A tyrosine on an exposed strand is the landmark of this site on a DUF1488 family protein from Comamonas. It offers an aromatic ring, a hydroxyl and backbone groups available for pairing, with a methionine two positions along. The binder was a 92-residue minibinder. All structures here were modeled, and every statement about binding is a prediction drawn from those models, not a measurement.

Target: MDQMDAGATYAMSPRRVVFEYQANNEARSAAISGDALERLTGAKDLAGAQQSLEAYRAHWQEIHGLAATKHDQGQEPVVIRVGDIPAS

Starting binder: MSEREKIYRRDRREVTEILKKYRKDPKKFEKKLEERGYEASYMPEPGNRWAMLLRKGKVSFILVMDKNGNVLRDKLLSSEEPIPSKFKVLLQ

Folding the sequences together gives this model.
Amino acid sequence: MDQMDAGATYAMSPRRVVFEYQANNEARSAAISGDALERLTGAKDLAGAQQSLEAYRAHWQEIHGLAATKHDQGQEPVVIRVGDIPAS
Amino acid sequence: MSEREKIYRRDRREVTEILKKYRKDPKKFEKKLEERGYEASYMPEPGNRWAMLLRKGKVSFILVMDKNGNVLRDKLLSSEEPIPSKFKVLLQ
């Protein structure tokens, strides 16, 4: 059963949020780049750990779904980049 | 005092000063850290606090800070001490 990762972390250089998710009864790790997170959430200029983690927590279900999709495409490690965000 | 500990004390002081100067400007804070050669990752802690893992060269250390940027605890990691597992994912 999947859930929001309350222990997700933020890293700089490059800026990204790293999280754990569950798919197929397996715990996995993935990251979403800061640029991808901005595009996904509509935020302009997410700066620093607080804003980035808040954006992740608010959109965790979609982010975990994207990670699962990229994993199914054979990517490892899974990093969600801006090009992975569906156009809206 | 070992050379490694001297470097840690210097780097800890530098990061603490940068934190105080730029605590309300995360972009400038991170830019300054990058300019000084640091890698940093952040884990939230209970009580509206942050644990920040800093690395520069062969020195890794953790700062625990409150919401105002005051350093509450600090720890030099030995070269043989395992990095906390949550931070290991960030180093890949």
């Amino acid at each position: 059963m999947d859930q929001m990762d309350a222990g997700a972390t933020y890293a700089m250089s490059p800026r990204r949020v790293v999280f754990e998710y569950q798919a197929n009864n397996e715990a996995r790790s993935a990251a979403i780049s800061g640029d991808a997170l901005e595009r996904l959430t509509g935020a302009k200029d997410l700066a620093g750990a607080q804003q980035s983690l808040e954006a992740y927590r608010a959109h965790w279900q979609e982010i975990h779904g994207l990670a699962a999709t990229k994993h199914d495409q054979g990517q490892e490690p899974v990093v969600i980049r801006v090009g992975d965000i569906p156009a809206s | 005092m070992s050379e490694r500990e001297k470097i840690y004390r210097r780097d800890r002081r530098e990061v603490t000063e940068i934190l105080k100067k730029y605590r309300k400007d995360p972009k400038k804070f991170e830019k300054k850290l990058e300019e000084r050669g640091y890698e940093a990752s952040y884990m939230p802690e209970p009580g509206n606090r942050w644990a920040m893992l800093l690395r520069k060269g062969k020195v890794s250390f953790i700062l625990v800070m409150d919401k105002n940027g005051n350093v509450l605890r600090d720890k030099l990691l030995s070269s043989e001490e395992p990095i906390p597992s949550k931070f290991k994912v960030l180093l890949q």

At the start, the binder's first strand paired with the backbone of target Y10 and M12. Its second helix lay against their side chains and reached the loop holding target D45 and A47, while its tail approached target V18. Each variant was built on, and compared with, the working design, the best so far. Residues belong to the binder unless marked as the target's.

## Variant 1: R12K, S41V

Together, R12K and S41V were computed to be favorable. Position 12, in the first helix, had no lasting target contact either way. On the first strand, serine had rested against target A11, whereas valine only grazed target T9, Y10 and A11. The contacts do not explain the gain, though valine generally suits strands. This became the working design.

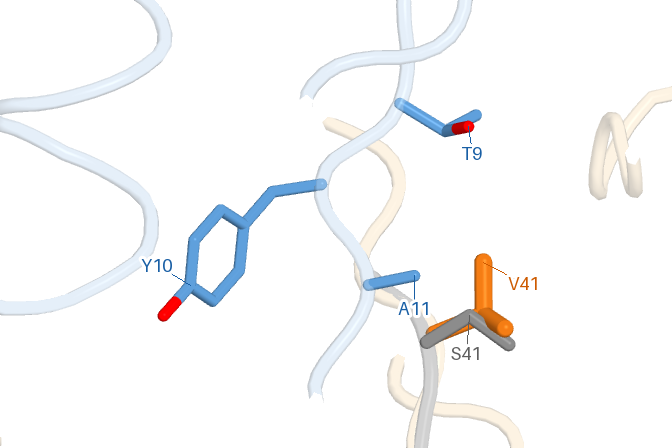
S41V beside target T9, Y10 and A11, with the old side chain gray, the new one orange and target residues blue. Throughout, dashed lines are the polar contacts of just the one model drawn; the discussion ignores those that don't recur across predictions.

## Variant 2: P26D, K88N

The prediction for P26D with K88N was strongly unfavorable. In the second helix, aspartate touched target G48 where proline had touched A47. In the tail, K88 had formed a salt bridge to target D5 and lain across target T9, V18 and E20. Short, uncharged asparagine kept none of this, a plausible cost.

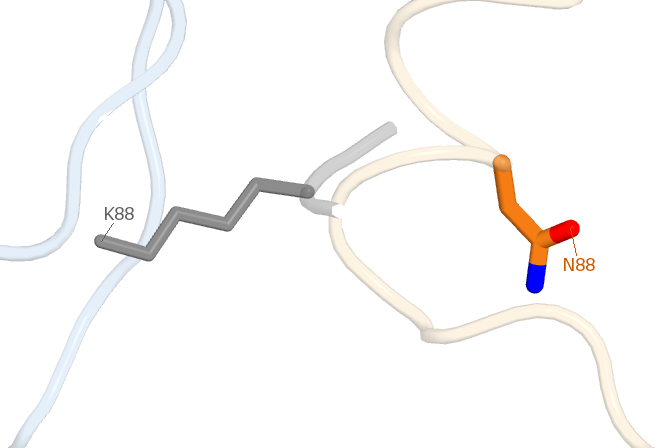
K88N, with the old binder laid onto the new pose.

## Variant 3: P26G, E30Q, Y38W

Combining P26G, E30Q and Y38W was computed to be highly unfavorable. The complex could not be modeled reliably, so the new contacts are unknown. Previously, P26 had met target A47, helix residue E30 had hydrogen-bonded to target Y10, and loop residue Y38 had brushed target M12.

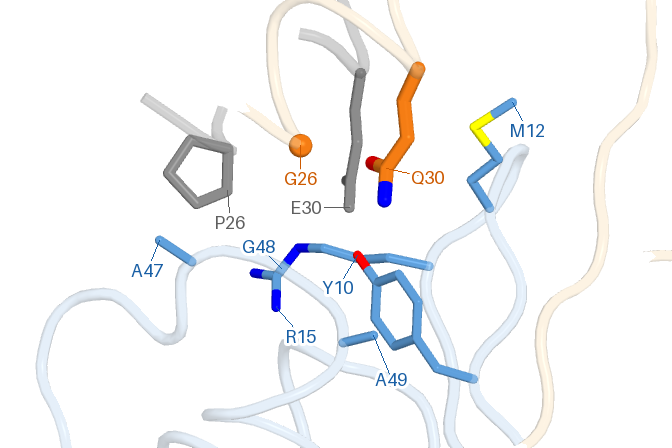
E30Q and P26G near target Y10, M12 and A47.

## Variant 4: Y42F, K86Q

Y42F plus K86Q came out favorable in the computation. On the first strand, phenylalanine preserved the backbone bond to target Y10 and the packing with target Y10, M12 and A49, so the hydroxyl appeared dispensable. Loop position 86 remained peripheral. The contacts show no clear source for the gain, but both swaps entered the working design.

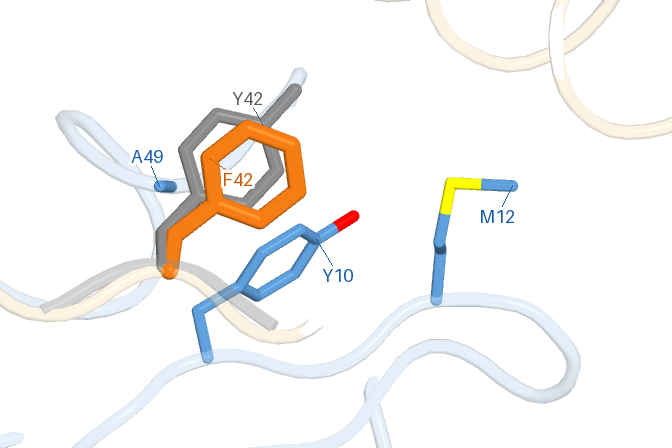
Y42F with target Y10, M12 and A49.

## Variant 5: P26R, W50Y

A large unfavorable shift was computed for P26R with W50Y. Proline had covered target A47, and tryptophan, on the second strand, had covered the helical target residues A49, Q50 and L53. Neither replacement held a steady contact, and either loss could have mattered.

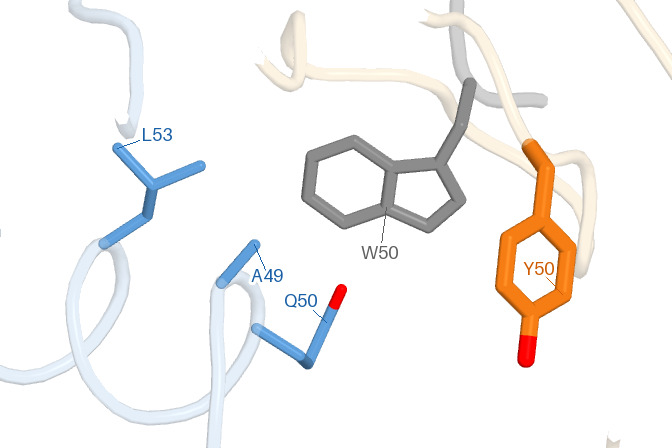
W50Y near target A49, Q50 and L53.

## Variant 6: E30M, Q92M

The swaps E30M and Q92M were computed to be very unfavorable. M30 still lay against target Y10 and M12 but lost the hydrogen bond to Y10. At the tail's end, M92 settled onto target A30, P77 and V79, while K88 lost its bridge to target D5. Extra nonpolar contact apparently did not repay the polar losses.

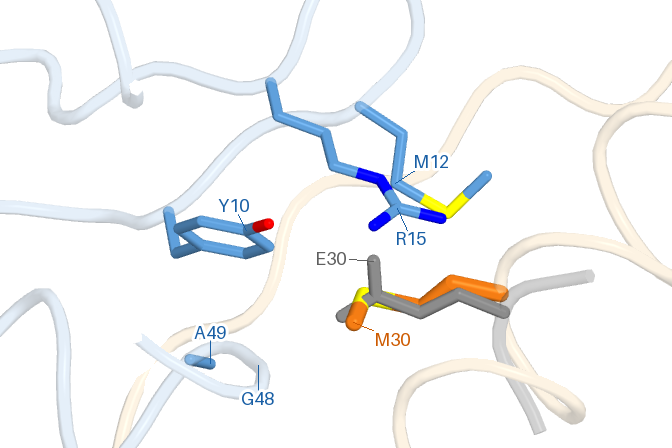
E30M with target Y10, M12 and G48.

## Variant 7: E30A, E34D, L91V

E30A, E34D and L91V gave a sharply unfavorable prediction. All shortened a side chain. A30 touched target M12 but no longer Y10. One helical turn along, D34 kept the hydrogen bond to target S13 but lost the packing against M12 and S13. The tail's faint contact with target P77 also disappeared.

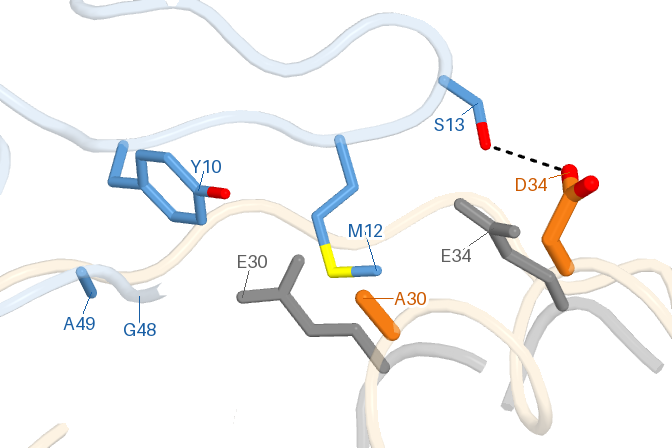
E30A and E34D facing target Y10, M12 and S13.

## Variant 8: K27E, L33A, A40F

With K27E, L33A and A40F, the computed change was heavily unfavorable. No trustworthy binding arrangement emerged. Helix residue K27 had bridged to target D45, which glutamate would be expected to repel. Helix residue L33 and strand residue A40 had both touched target M12, where shrinking one and enlarging the other may have spoiled the fit.

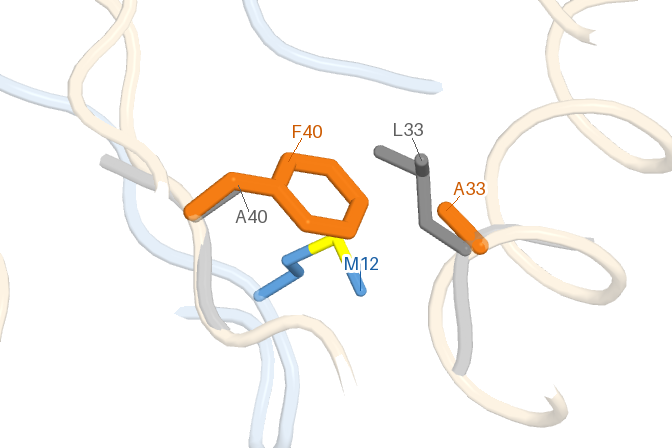
A40F and L33A around target M12, with the variant laid onto the earlier design's pose.

## Variant 9: K27E, A40S, V41I

The set K27E, A40S and V41I was computed to be deeply unfavorable. E27 lost the bridge to target D45, consistent with a charge mismatch. S40 kept its backbone bond to target M12 but not the nonpolar contact, and position 41 shifted from target T9 to A11.

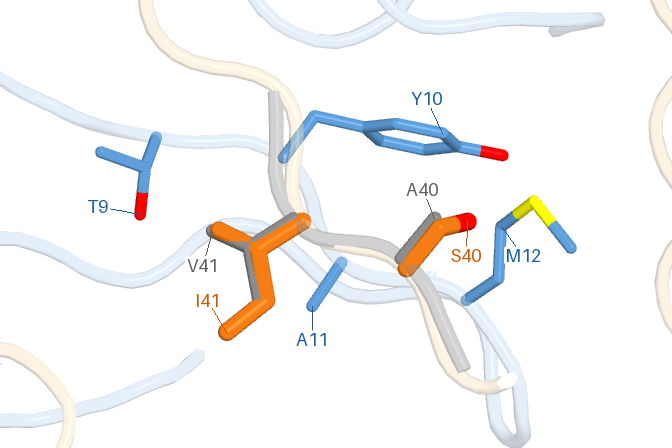
A40S and V41I along target T9, Y10, A11 and M12.

## Variant 10: W50F, L90I

W50F with L90I was computed to be essentially neutral. Phenylalanine covered target A49, Q50 and L53 as tryptophan had, suggesting that a smaller nonpolar ring could suffice. In the tail, isoleucine retained leucine's contacts with target V18, A30, A31 and P77, though not S29. The working design was unchanged.

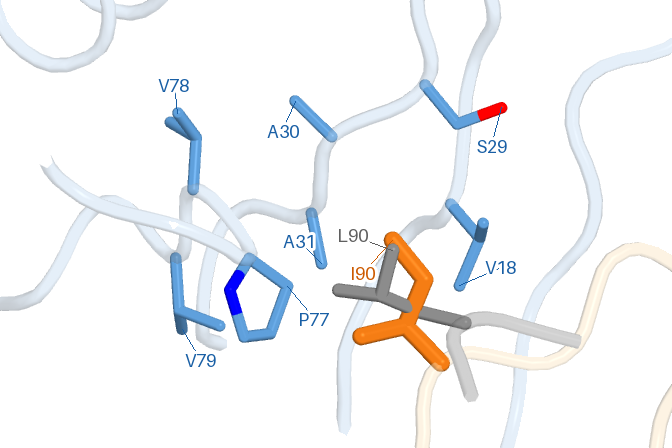
L90I among target V18, A30, A31 and P77.

## Variant 11: E30L, E34N

For E30L and E34N, the prediction was severely unfavorable. The binder could not be placed with confidence. The glutamates had flanked target M12 and hydrogen-bonded to target Y10 and S13. Leucine has no side-chain group for such bonding, and asparagine has less reach.

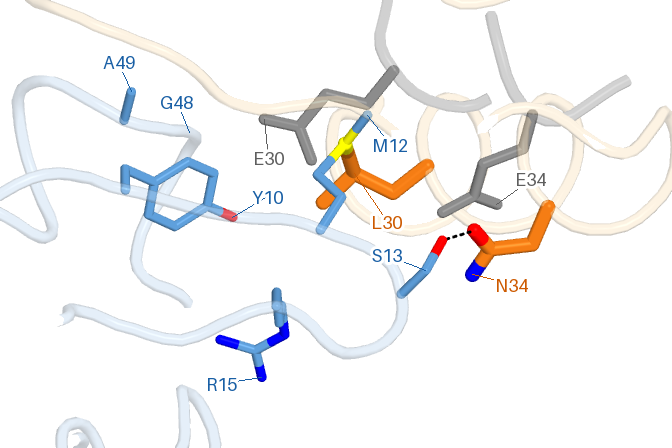
E30L and E34N near target Y10, M12 and S13.

## Variant 12: F42V, L90Y

F42V and L90Y were computed to be unfavorable. Valine maintained the strand pairing and touched target A49, but lacked the ring's packing against target Y10 and M12. L33 and E34 also slipped off M12. Y90 added a hydrogen bond to the backbone of target V78, which apparently did not compensate.

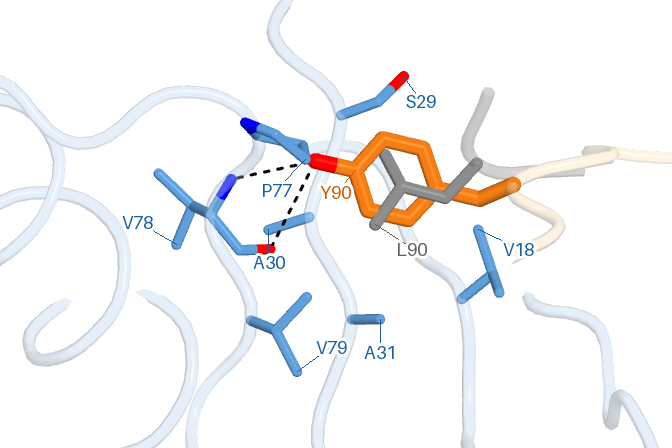
L90Y with target V18, P77 and V78.

## Variant 13: L33I, V41T, F42M

Little changed in the prediction with L33I, V41T and F42M. I33 and T41 only skimmed the target strand. M42 kept the backbone bond and reached target M12 and A49, while F29 moved onto M12, perhaps offsetting the looser contacts. The swaps were not retained.

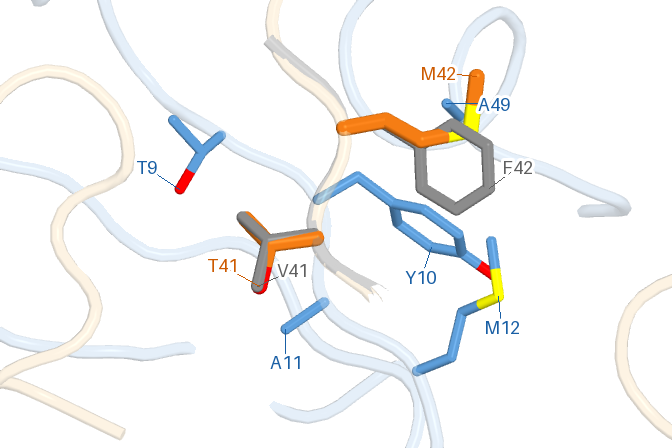
F42M and V41T beside target T9, Y10, M12 and A49.

## Variant 14: K27R, M43A, S79E

K27R, M43A and S79E were jointly computed to be favorable. Arginine bridged to target E38 as well as D45, despite lying near the positive target R15. On the first strand, A43 largely gave up methionine's contact with target T9, while F87 gained a backbone bond to it. Loop position 79 stayed off the interface. The added bridge may have helped, but it was not tested alone. This became the working design.

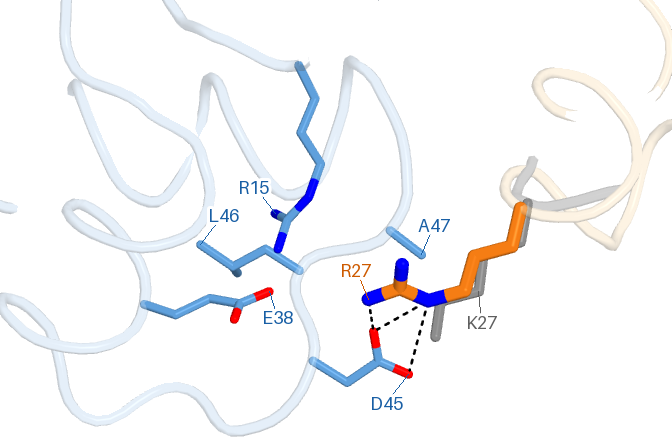
K27R among target R15, E38 and D45.

## Variant 15: P26D, K88Y

An unfavorable result was computed for P26D with K88Y. D26 touched target A47 and G48. K88 had bridged to target D5 and E20, and tyrosine found no stable contact. As with asparagine, an uncharged residue seemed poorly matched to this acidic spot, although P26D accompanied both swaps.

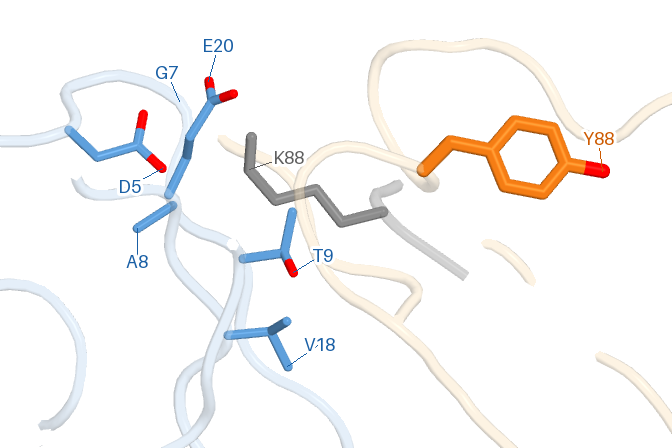
K88Y near target D5, V18 and E20.

## Variant 16: E30Q, F42M

The pair E30Q and F42M was computed to be unfavorable. Q30 still hydrogen-bonded to target Y10, yet neither new side chain packed against it as the old ones had. Since F42M had appeared in a neutral variant, suspicion falls on E30Q, and a hydrogen bond alone may not be enough there.

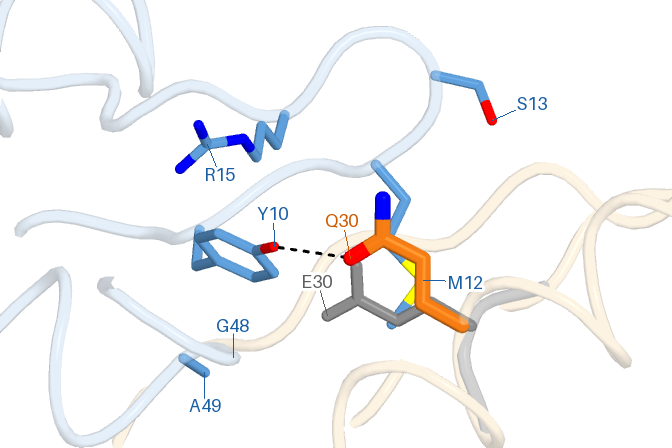
E30Q with target Y10 and M12.

## Variant 17: E30Y, L33I, V41W

Making E30Y, L33I and V41W together gave an unfavorable prediction. Y30 lay against target Y10 and M12, but its hydrogen bond went to the backbone of target A49 instead of Y10. I33 retained contact with M12 and W41 leaned on target A11, while E34 lost M12. The added bulk may have disturbed the fit.

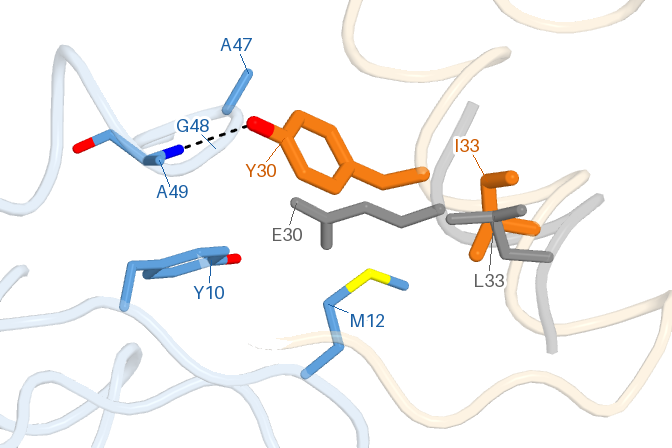
E30Y and L33I near target Y10, M12 and A49.

## Variant 18: R27K, E34Q

R27K and E34Q were computed to make no real difference. Lysine bridged to target D45 but not E38, and Q34 lost the hydrogen bond to target S13. Neither lost interaction therefore seemed essential. The swaps were left out.

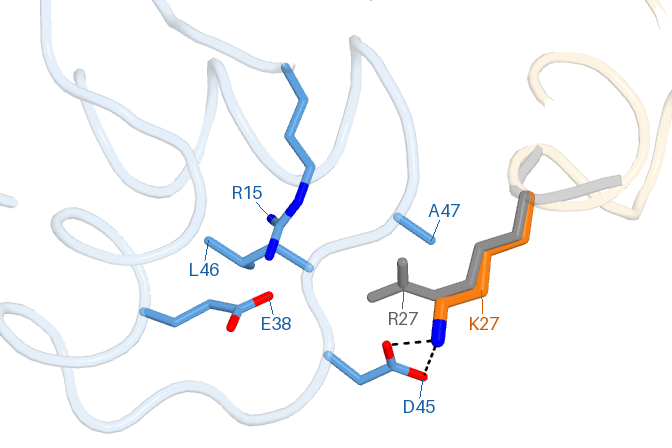
R27K with target E38, D45 and A47.

## The resulting design

Variant 14 was the best overall, predicted to be far more favorable than the start, with a confidently modeled interface. It carried R12K, K27R, S41V, Y42F, M43A, S79E and K86Q.

Final binder: MSEREKIYRRDKREVTEILKKYRKDPRKFEKKLEERGYEAVFAPEPGNRWAMLLRKGKVSFILVMDKNGNVLRDKLLSEEEPIPSQFKVLLQ

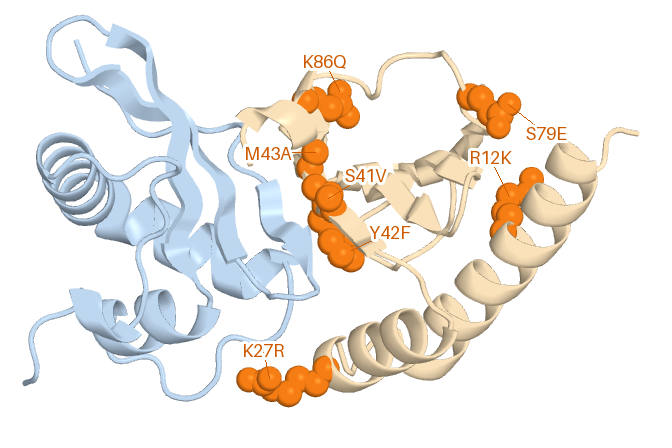
The whole final complex, with the target pale blue, the binder pale orange and side chains that differ from the start as orange spheres.

## What this target wants

Because swaps came in groups, these preferences are inferences. The predictions favor a strand that pairs with target Y10 and M12 through positions 42 and 40, with alanine at 40 and a sizable nonpolar residue, such as phenylalanine, at 42. Above it, they favor glutamate at 30, both bonding to and packing against target Y10. Every variant replacing it was computed to be unfavorable. Leucine or isoleucine at 33 and glutamate or glutamine at 34 suited the surroundings of target M12.

At the edges, the predictions favor lysine or arginine at 27 for target D45, lysine at 88 for target D5 and E20, proline at 26 against target A47, and tryptophan or phenylalanine at 50 over target A49, Q50 and L53. They argue against an acid at 27, an uncharged residue at 88, shortened side chains around target Y10 and M12, and trading those central contacts for new ones in the tail.